# Fitting a helical minibinder to an archaeal tRNA methyltransferase

How can a small helical protein cover a surface that mixes aromatic and aliphatic side chains with amides, exposed backbone and charges of both signs? It must bury the greasy parts while finding partners for the polar groups it shields from water. That is the problem at this site on archaeal tRNA (pseudouridine(54)-N(1))-methyltransferase.

Target sequence: MRAFLVIGHKFKGEINLNDLPGSGRIDVIARCINAAIFLSHNIRRDVLFFAYFPQINARLRIDSSQVKYLNPDERSTAALIRNAILKLGESEIKSSPGFYIKRASFEEVLNEIAEIGNVYYLREDGKDIRELEFPANASFVLSDSVNMSEDEEKLVDKYADDIVTVGPKIILASHAISIVHNELDRRFP

Starting 64-residue binder: HSEFARELLSLMQQLEAIQEADQEGGAFSDEDNERFVEILEQFLEKADEHPDGWDILEEIDEEQ

Predicted complex (target, then binder):
């Protein structure tokens, strides 16, 4: 089981399917979902994708073993996200197959991913991913295009088992997810 | 909810047909993408008309 938690800092709860970048950069989250879940002509069935939206205290959980009607494009992905956000409430709701939405704190979501597996904070100054041993069940925390705040980092540091870098360059969050997958696929085929 | 179930199943089958065509070796055209999203939004709205809409769809799909 591989979990990914991406923080969508700019998202305020509104999605215009004709302007995803202007929708609080939900395009970044959609690309991360696609990188986490899709193979060529198939989908991964061992992924739990979490998006946390601090401005609306929303936690989206996507279970790749249950997901349907998801395509590897940003617009269809964002349509499913928008449907989930419209149902945001205090109790978890299945908004569509594999999509689960609820109000939560950031720490509550960190607890969820820590129960899945060891927690790795992706950061450029971390240990090289190629030189670490990983368990079969692992959780990865990464920010969107906005750096985590000091308070957010303190919380992540409380849960992180290690700090990991995927390489020497600053890259897109979706590309970092692909590198994590490739490293783990070589170890757990 | 016979009419509800039939409408929901019809929308599901349209979505699956577009997805299957893409998997069989076609690039997902911009036209296919727009059609998929349009149908997807109708499908999601239809499913919301009944609190058990996803469970009803699973029951019908199992009967297929």
């Amino acid at each position: 089981m591989r979990a990914f938690l991406v923080i969508g800092h700019k998202f305020k709860g509104e999605i215009n399917l004709n302007d995803l970048p202007g929708s609080g950069r939900i395009d970044v989250i959609a690309r991360c979902i696609n990188a986490a879940i899709f193979l060529s002509h198939n989908i991964r069935r061992d992924v739990l994708f979490f998006a946390y939206f601090p401005q609306i205290n929303a936690r989206l959980r996507i279970d790749s073993s249950q997901v349907k009607y998801l395509n590897p494009d940003e617009r269809s992905t964002a349509a499913l996200i928008r449907n989930a956000i419209l149902k945001l409430g205090e109790s978890e709701i299945k908004s569509s197959p594999g999509f689960y939405i609820k109000r939560a704190s950031f720490e509550e979501v960190l607890n969820e991913i820590a129960e899945i597996g060891n927690v790795y904070y992706l950061r450029e100054d971390g240990k090289d991913i190629r030189e670490l041993e990983f368990p079969a069940n692992a959780s990865f925390v990464l920010s969107d295009s906005v750096n985590m705040s000091e308070d957010e980092e303190k919380l992540v540091d409380k849960y992180a088992d290690d700090i990991v870098t995927v390489g020497p360059k600053i890259i897109l969050a979706s590309h970092a997810i692909s590198i994590v997958h490739n490293e783990l696929d070589r170890r757990f085929p | 909810h016979s009419e509800f179930a039939r409408e929901l199943l019809s929308l599901m089958q349209q979505l699956e047909a577009i997805q299957e065509a893409d998997q069989e070796g076609g690039a997902f055209s911009d036209e296919d993408n727009e059609r998929f999203v349009e149908i997807l939004e109708q499908f999601l709205e239809k499913a919301d008309e009944h609190p058990d809409g996803w469970d009803i769809l699973e029951e019908i799909d199992e009967e297929q």

All structures here are computed, and every verdict on binding comes from a prediction rather than a measurement. Each round makes substitutions in the template, the best binder so far.

## F to H at position 36, V to R at 37, W to Y at 54

In helix 2, F36 lies against target Y69, N71 and S76, and V37 against target R75 and S76. In helix 3, W54 covers target K94 to P97 and hydrogen-bonds to the backbone of S95. Briefly, what happens to binding?

Predicted binding is greatly impaired, and no reliable pose emerges. Shrinking two aromatics and placing arginine near target R75 could each contribute.

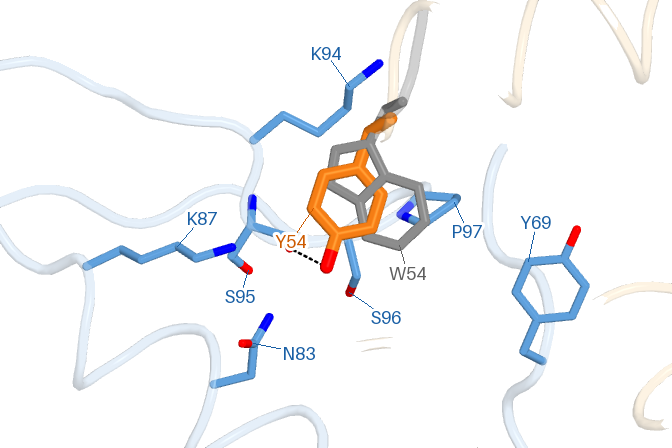
W to Y at position 54 near target K94 to P97, with the old side chain gray, the new one orange and target residues blue. Throughout, dashed lines are the polar contacts of just the one model drawn; the description keeps to bonds found in a majority of the models.

## E to L at position 16, F to V at 36, W to H at 54

E16, in helix 1, has no lasting target contact, while F36 and W54 lie on the target as before. What do these substitutions do to binding?

They severely impair it in the prediction, again leaving the pose uncertain. Both rounds replace F36 and W54, suggesting that at least one of these large rings matters.

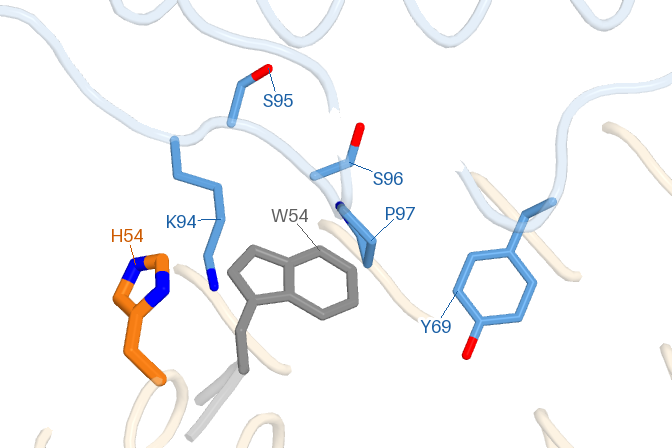
W to H at position 54, overlaid on the template's pose near target Y69 and K94 to P97.

## M to L at position 12, D to S at 48

M12, in helix 1, rests on target Y69, and D48, in helix 2, forms a salt bridge with target K87. Does binding rise?

No, predicted binding falls. L12 still meets target Y69, but S48 only grazes target K87, making the lost charge pair the likelier cause.

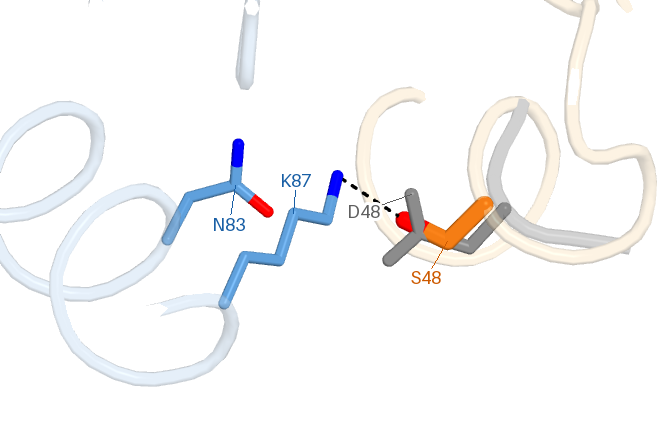
D to S at position 48 beside target N83 and K87.

## F to Y at position 28, L to H at 40, D to E at 55

Loop residue F28 brushes target N71 and D73, L40 in helix 2 contacts target L80, and D55 in helix 3 grazes target K94. Do the substitutions reduce affinity?

Yes, predicted affinity drops sharply, with no dependable pose. A polar histidine facing leucine is the main suspect, though it is not tested alone.

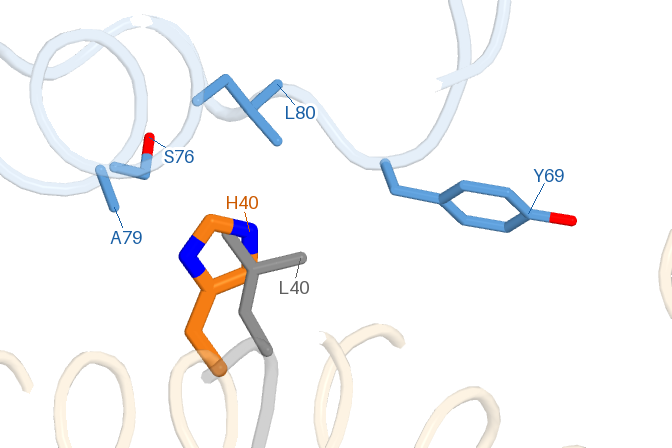
L to H at position 40 near target S76, A79 and L80.

## E to L at position 34, L to Q at 44, D to N at 48

Along helix 2, E34 skims target R75, L44 lies on target L80 and N83, and D48 pairs with target K87. Would this variant outcompete the template?

No, it is predicted to lose. L34 still only skims target R75. Q44 hydrogen-bonds to the backbone of target A79 but leaves L80, while N48 hydrogen-bonds to target N83 and K87. These bonds apparently fail to replace hydrophobic packing and a salt bridge.

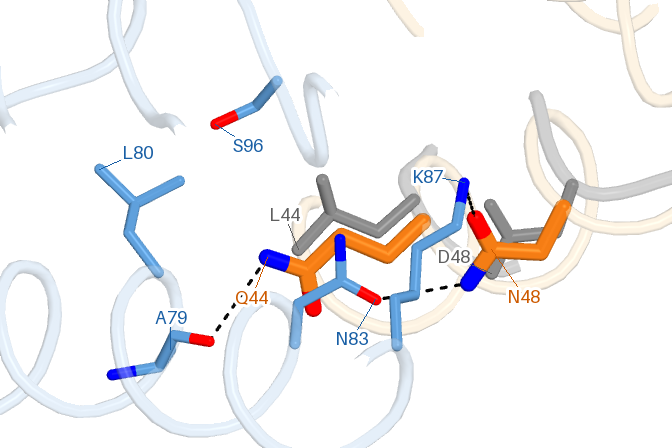
L to Q at position 44 and D to N at 48 near target A79, L80, N83 and K87.

## Q to R at position 23, G to R at 25, F to Y at 36

In helix 1, Q23 grazes target H41 and G25 has no steady partner. F36 sits against target Y69, N71 and S76. Would skipping this variant mean missing a better binder?

Yes, it is predicted to bind better and becomes the template. Y36 keeps its ring against target N71 and S76 and adds a hydrogen bond to the backbone of target Y69. Neither arginine makes a steady target contact, so the hydroxyl is the likeliest contributor.

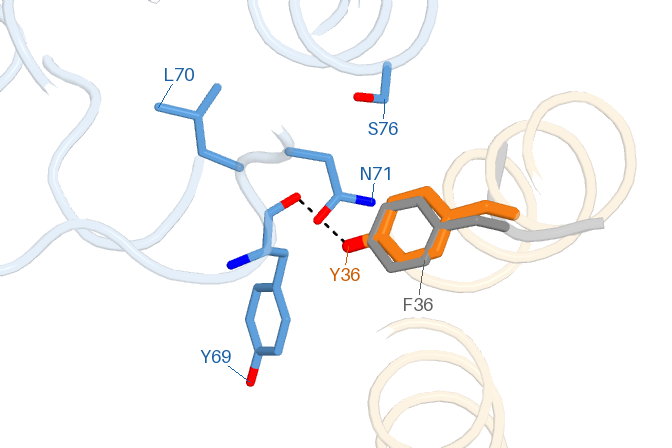
F to Y at position 36 among target Y69, L70, N71 and S76.

## M to Q at position 12, V to A at 37

M12 touches target Y69, and V37 touches target R75 and S76. What is the effect on binding?

Predicted binding improves, and both substitutions enter the template. Q12 adds a hydrogen bond to target Y69 while still lying against it, and A37 retains valine's partners. Binder Q19 gains a bond to the backbone of target L70, and binder N33 switches its bond from target D73 to N71. The smaller alanine may let the helix settle differently, but either substitution could be responsible.

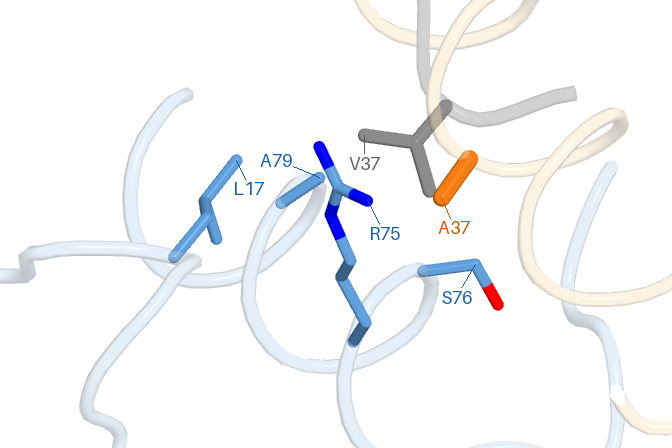
V to A at position 37 beside target R75 and S76.

## D to F at position 22, E to R at 34

D22, in helix 1, has no steady target partner, while E34 now forms a salt bridge with target R75. How does binding respond?

It is strongly impaired in the model. F22 reaches target F38 and P72, but R34 loses the bridge, and the bonds gained by binder Q19 and N33 disappear. Charge reversal near target R75 plausibly contributes.

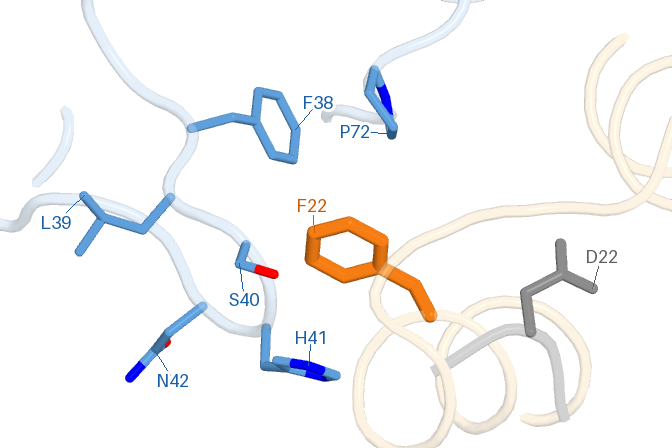
D to F at position 22 near target F38 and P72.

## D to F at position 22, A to R at 27

Neither D22 nor loop residue A27 touches the target steadily. Does binding increase?

No, predicted binding falls steeply. R27 finds no partner, while F22 spreads over target F38, S40, H41, N42 and P72. Binder Q19 shifts its backbone bond from target L70 to K68, and binder Y36 stops packing against target Y69. The added ring may disturb the existing fit.

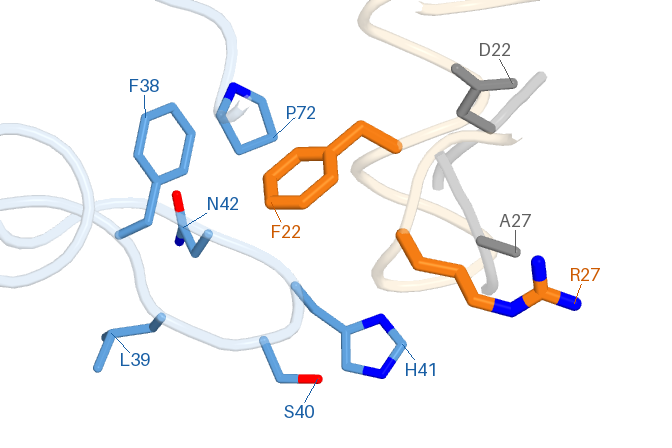
D to F at position 22 and A to R at 27, with target F38, S40, H41, N42 and P72.

## E to G at position 34, Y to F at 36, A to S at 37

E34 pairs with target R75, Y36 bonds to the backbone of target Y69, and A37 meets target R75 and S76. Is affinity reduced?

Yes, computed affinity decreases. S37 hydrogen-bonds to target R75, but G34 loses the salt bridge and F36 the backbone bond. Those losses probably outweigh the gain, and glycine may also loosen the helix.

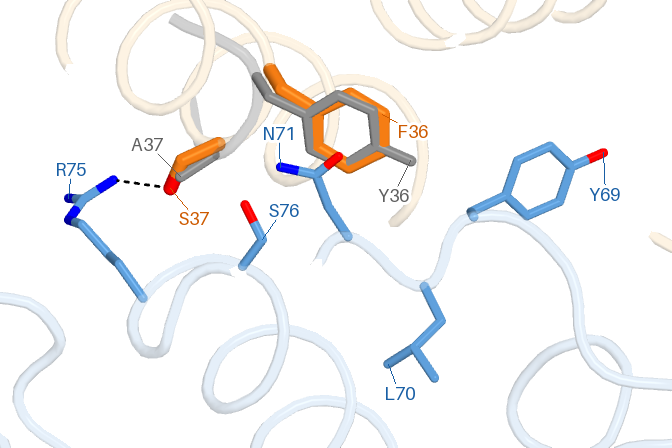
Y to F at position 36 and A to S at 37 near target Y69, N71, R75 and S76.

## D to F at position 22, F to L at 43

D22 lacks a steady contact, and F43, in helix 2, leans on target Y69. Would the variant beat the template?

No, it is expected to lose. F22 meets target F38 and P72, and L43 still touches target Y69, but binder Q19 loses its bond to target N71 and binder E41 its bridge to target R82. F22 again accompanies rearranged polar contacts, though it never appears alone.

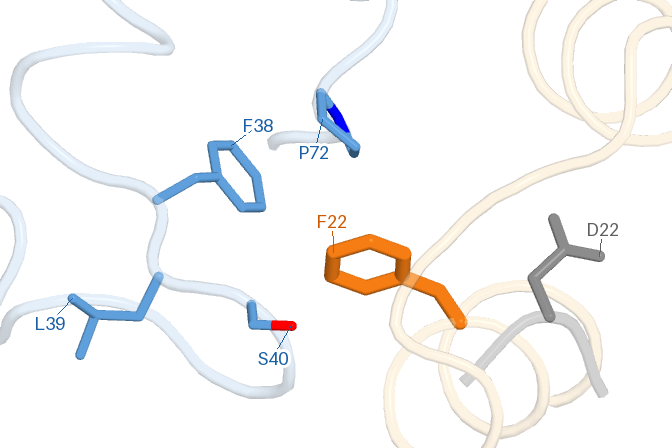
D to F at position 22 with target F38, L39, S40 and P72.

## Y to D at position 36, L to I at 40

Y36 spans target Y69, N71 and S76, and L40 contacts target S76 and L80. Would discarding this variant forfeit a better binder?

No, predicted binding declines drastically. D36 gives up the ring's contacts and sits near target D73, where like charges probably repel. I40 keeps only target L80, and binder Q19 and N33 lose their bonds to target N71.

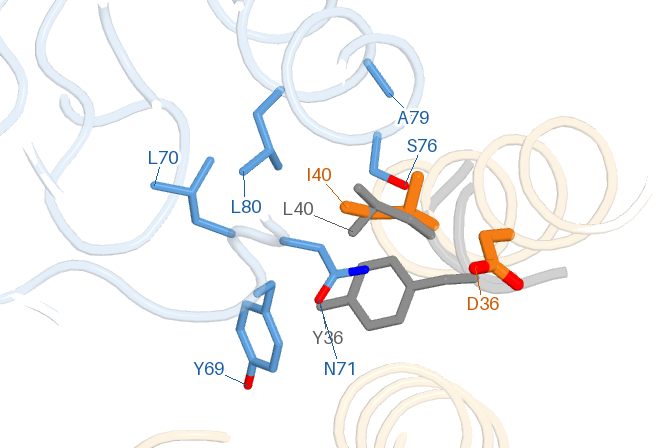
Y to D at position 36 and L to I at 40 near target Y69, N71, S76 and L80.

## N to H at position 33, Y to F at 36

N33, in helix 2, hydrogen-bonds to target N71 and touches target D73, while Y36 bonds to the backbone of target Y69. In short, what becomes of binding?

Predicted binding is badly impaired. H33 and F36 keep their packing but lose both hydrogen bonds, and binder Q19 also releases target N71. Packing alone seems insufficient on this loop.

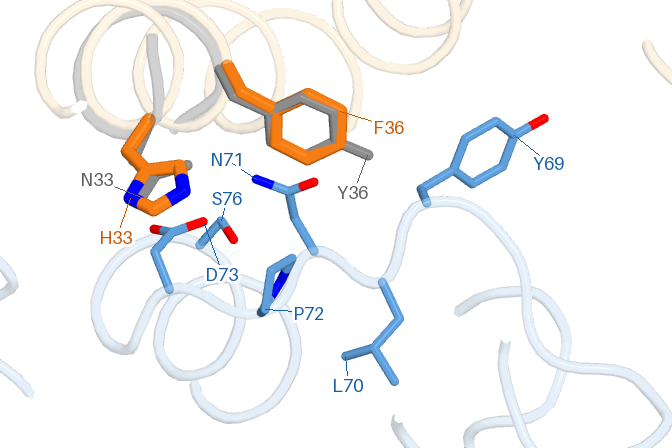
Y to F at position 36 and N to H at 33 beside target Y69 to D73.

## Y to N at position 36, D to F at 61

Y36 both packs against and bonds to target Y69, and D61, in helix 3, pairs with target K68. What do the replacements do to binding?

They impair modelled binding severely. N36 touches target N71 and bonds to target S76 but no longer reaches Y69. F61 loses the salt bridge and merely brushes target Y69. Asparagine is probably too short to stand in for tyrosine.

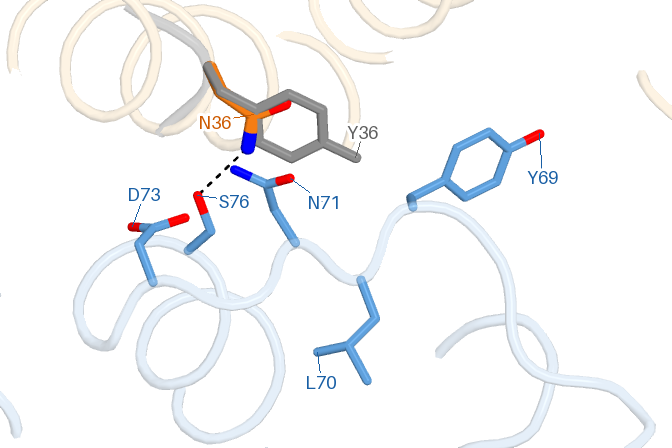
Y to N at position 36 near target Y69, N71 and S76.

## L to G at position 15, D to N at 55

L15, in helix 1, lightly touches target Y69, as D55 does target K94. Does binding go up?

No, predicted binding goes down. Neither new residue holds a target contact. Binder E41 loses its bridge to target R82, and binder W54 its bond to the backbone of target S95. Glycine may destabilize helix 1, with effects farther away.

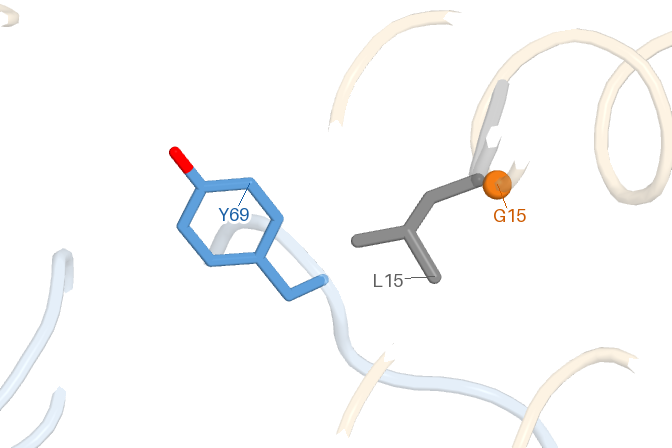
L to G at position 15 near target Y69.

## E to D at position 38, I to F at 60

Binder E38, in helix 2, only grazes target R75, and I60, in helix 3, has no steady target contact. Do these substitutions lower affinity?

No, predicted affinity increases, and both are kept. D38 forms a salt bridge with target R75, perhaps because its shorter side chain positions the carboxylate better. F60 stays off the target, although an indirect contribution is possible, and binder D61 loses its bridge to target K68.

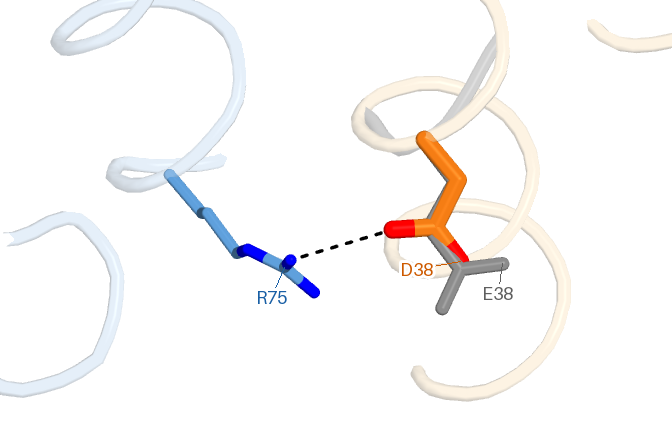
E to D at position 38 beside target R75.

## What this target wants from a binder

This last template is the best overall, with a confidently modelled interface and far better predicted binding than the start. It carries Q12, R23, R25, Y36, A37, D38 and F60.

Final sequence: HSEFARELLSLQQQLEAIQEADRERGAFSDEDNERYADILEQFLEKADEHPDGWDILEEFDEEQ

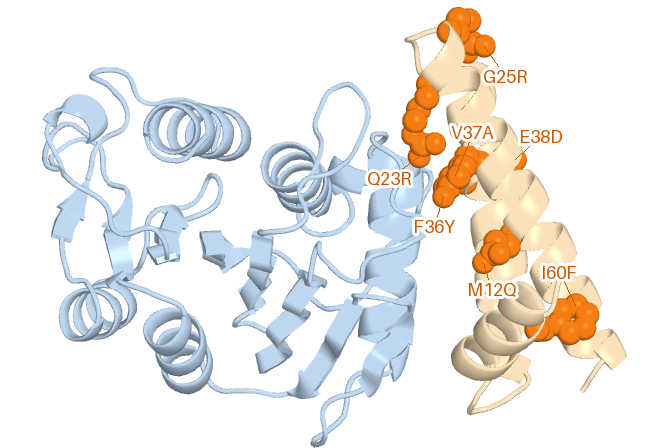
The final complex, with the target pale blue, the binder pale orange and side chains that differ from the start as orange spheres.

The predictions favor tyrosine at binder position 36, supplying both a ring and a hydrogen bond to the backbone of target Y69. Around it, they favor amides at 12, 19 and 33 to bond with target Y69 to N71, and a small residue at 37. Hydrophobic cover comes from leucines at 40 and 44 over target L80, phenylalanines at 28 and 43 against target P72 and Y69 respectively, and tryptophan at 54 over target S95 to P97. Acids at 38, 41 and 48 meet target R75, R82 and K87.

The predictions disfavor variants with smaller rings at 54, polar replacements for the two leucines, an acid at 36, phenylalanine at 22, glycine at 15, or loss of the acid at 34 or 48. Because substitutions always come in groups, each of these preferences remains an inference.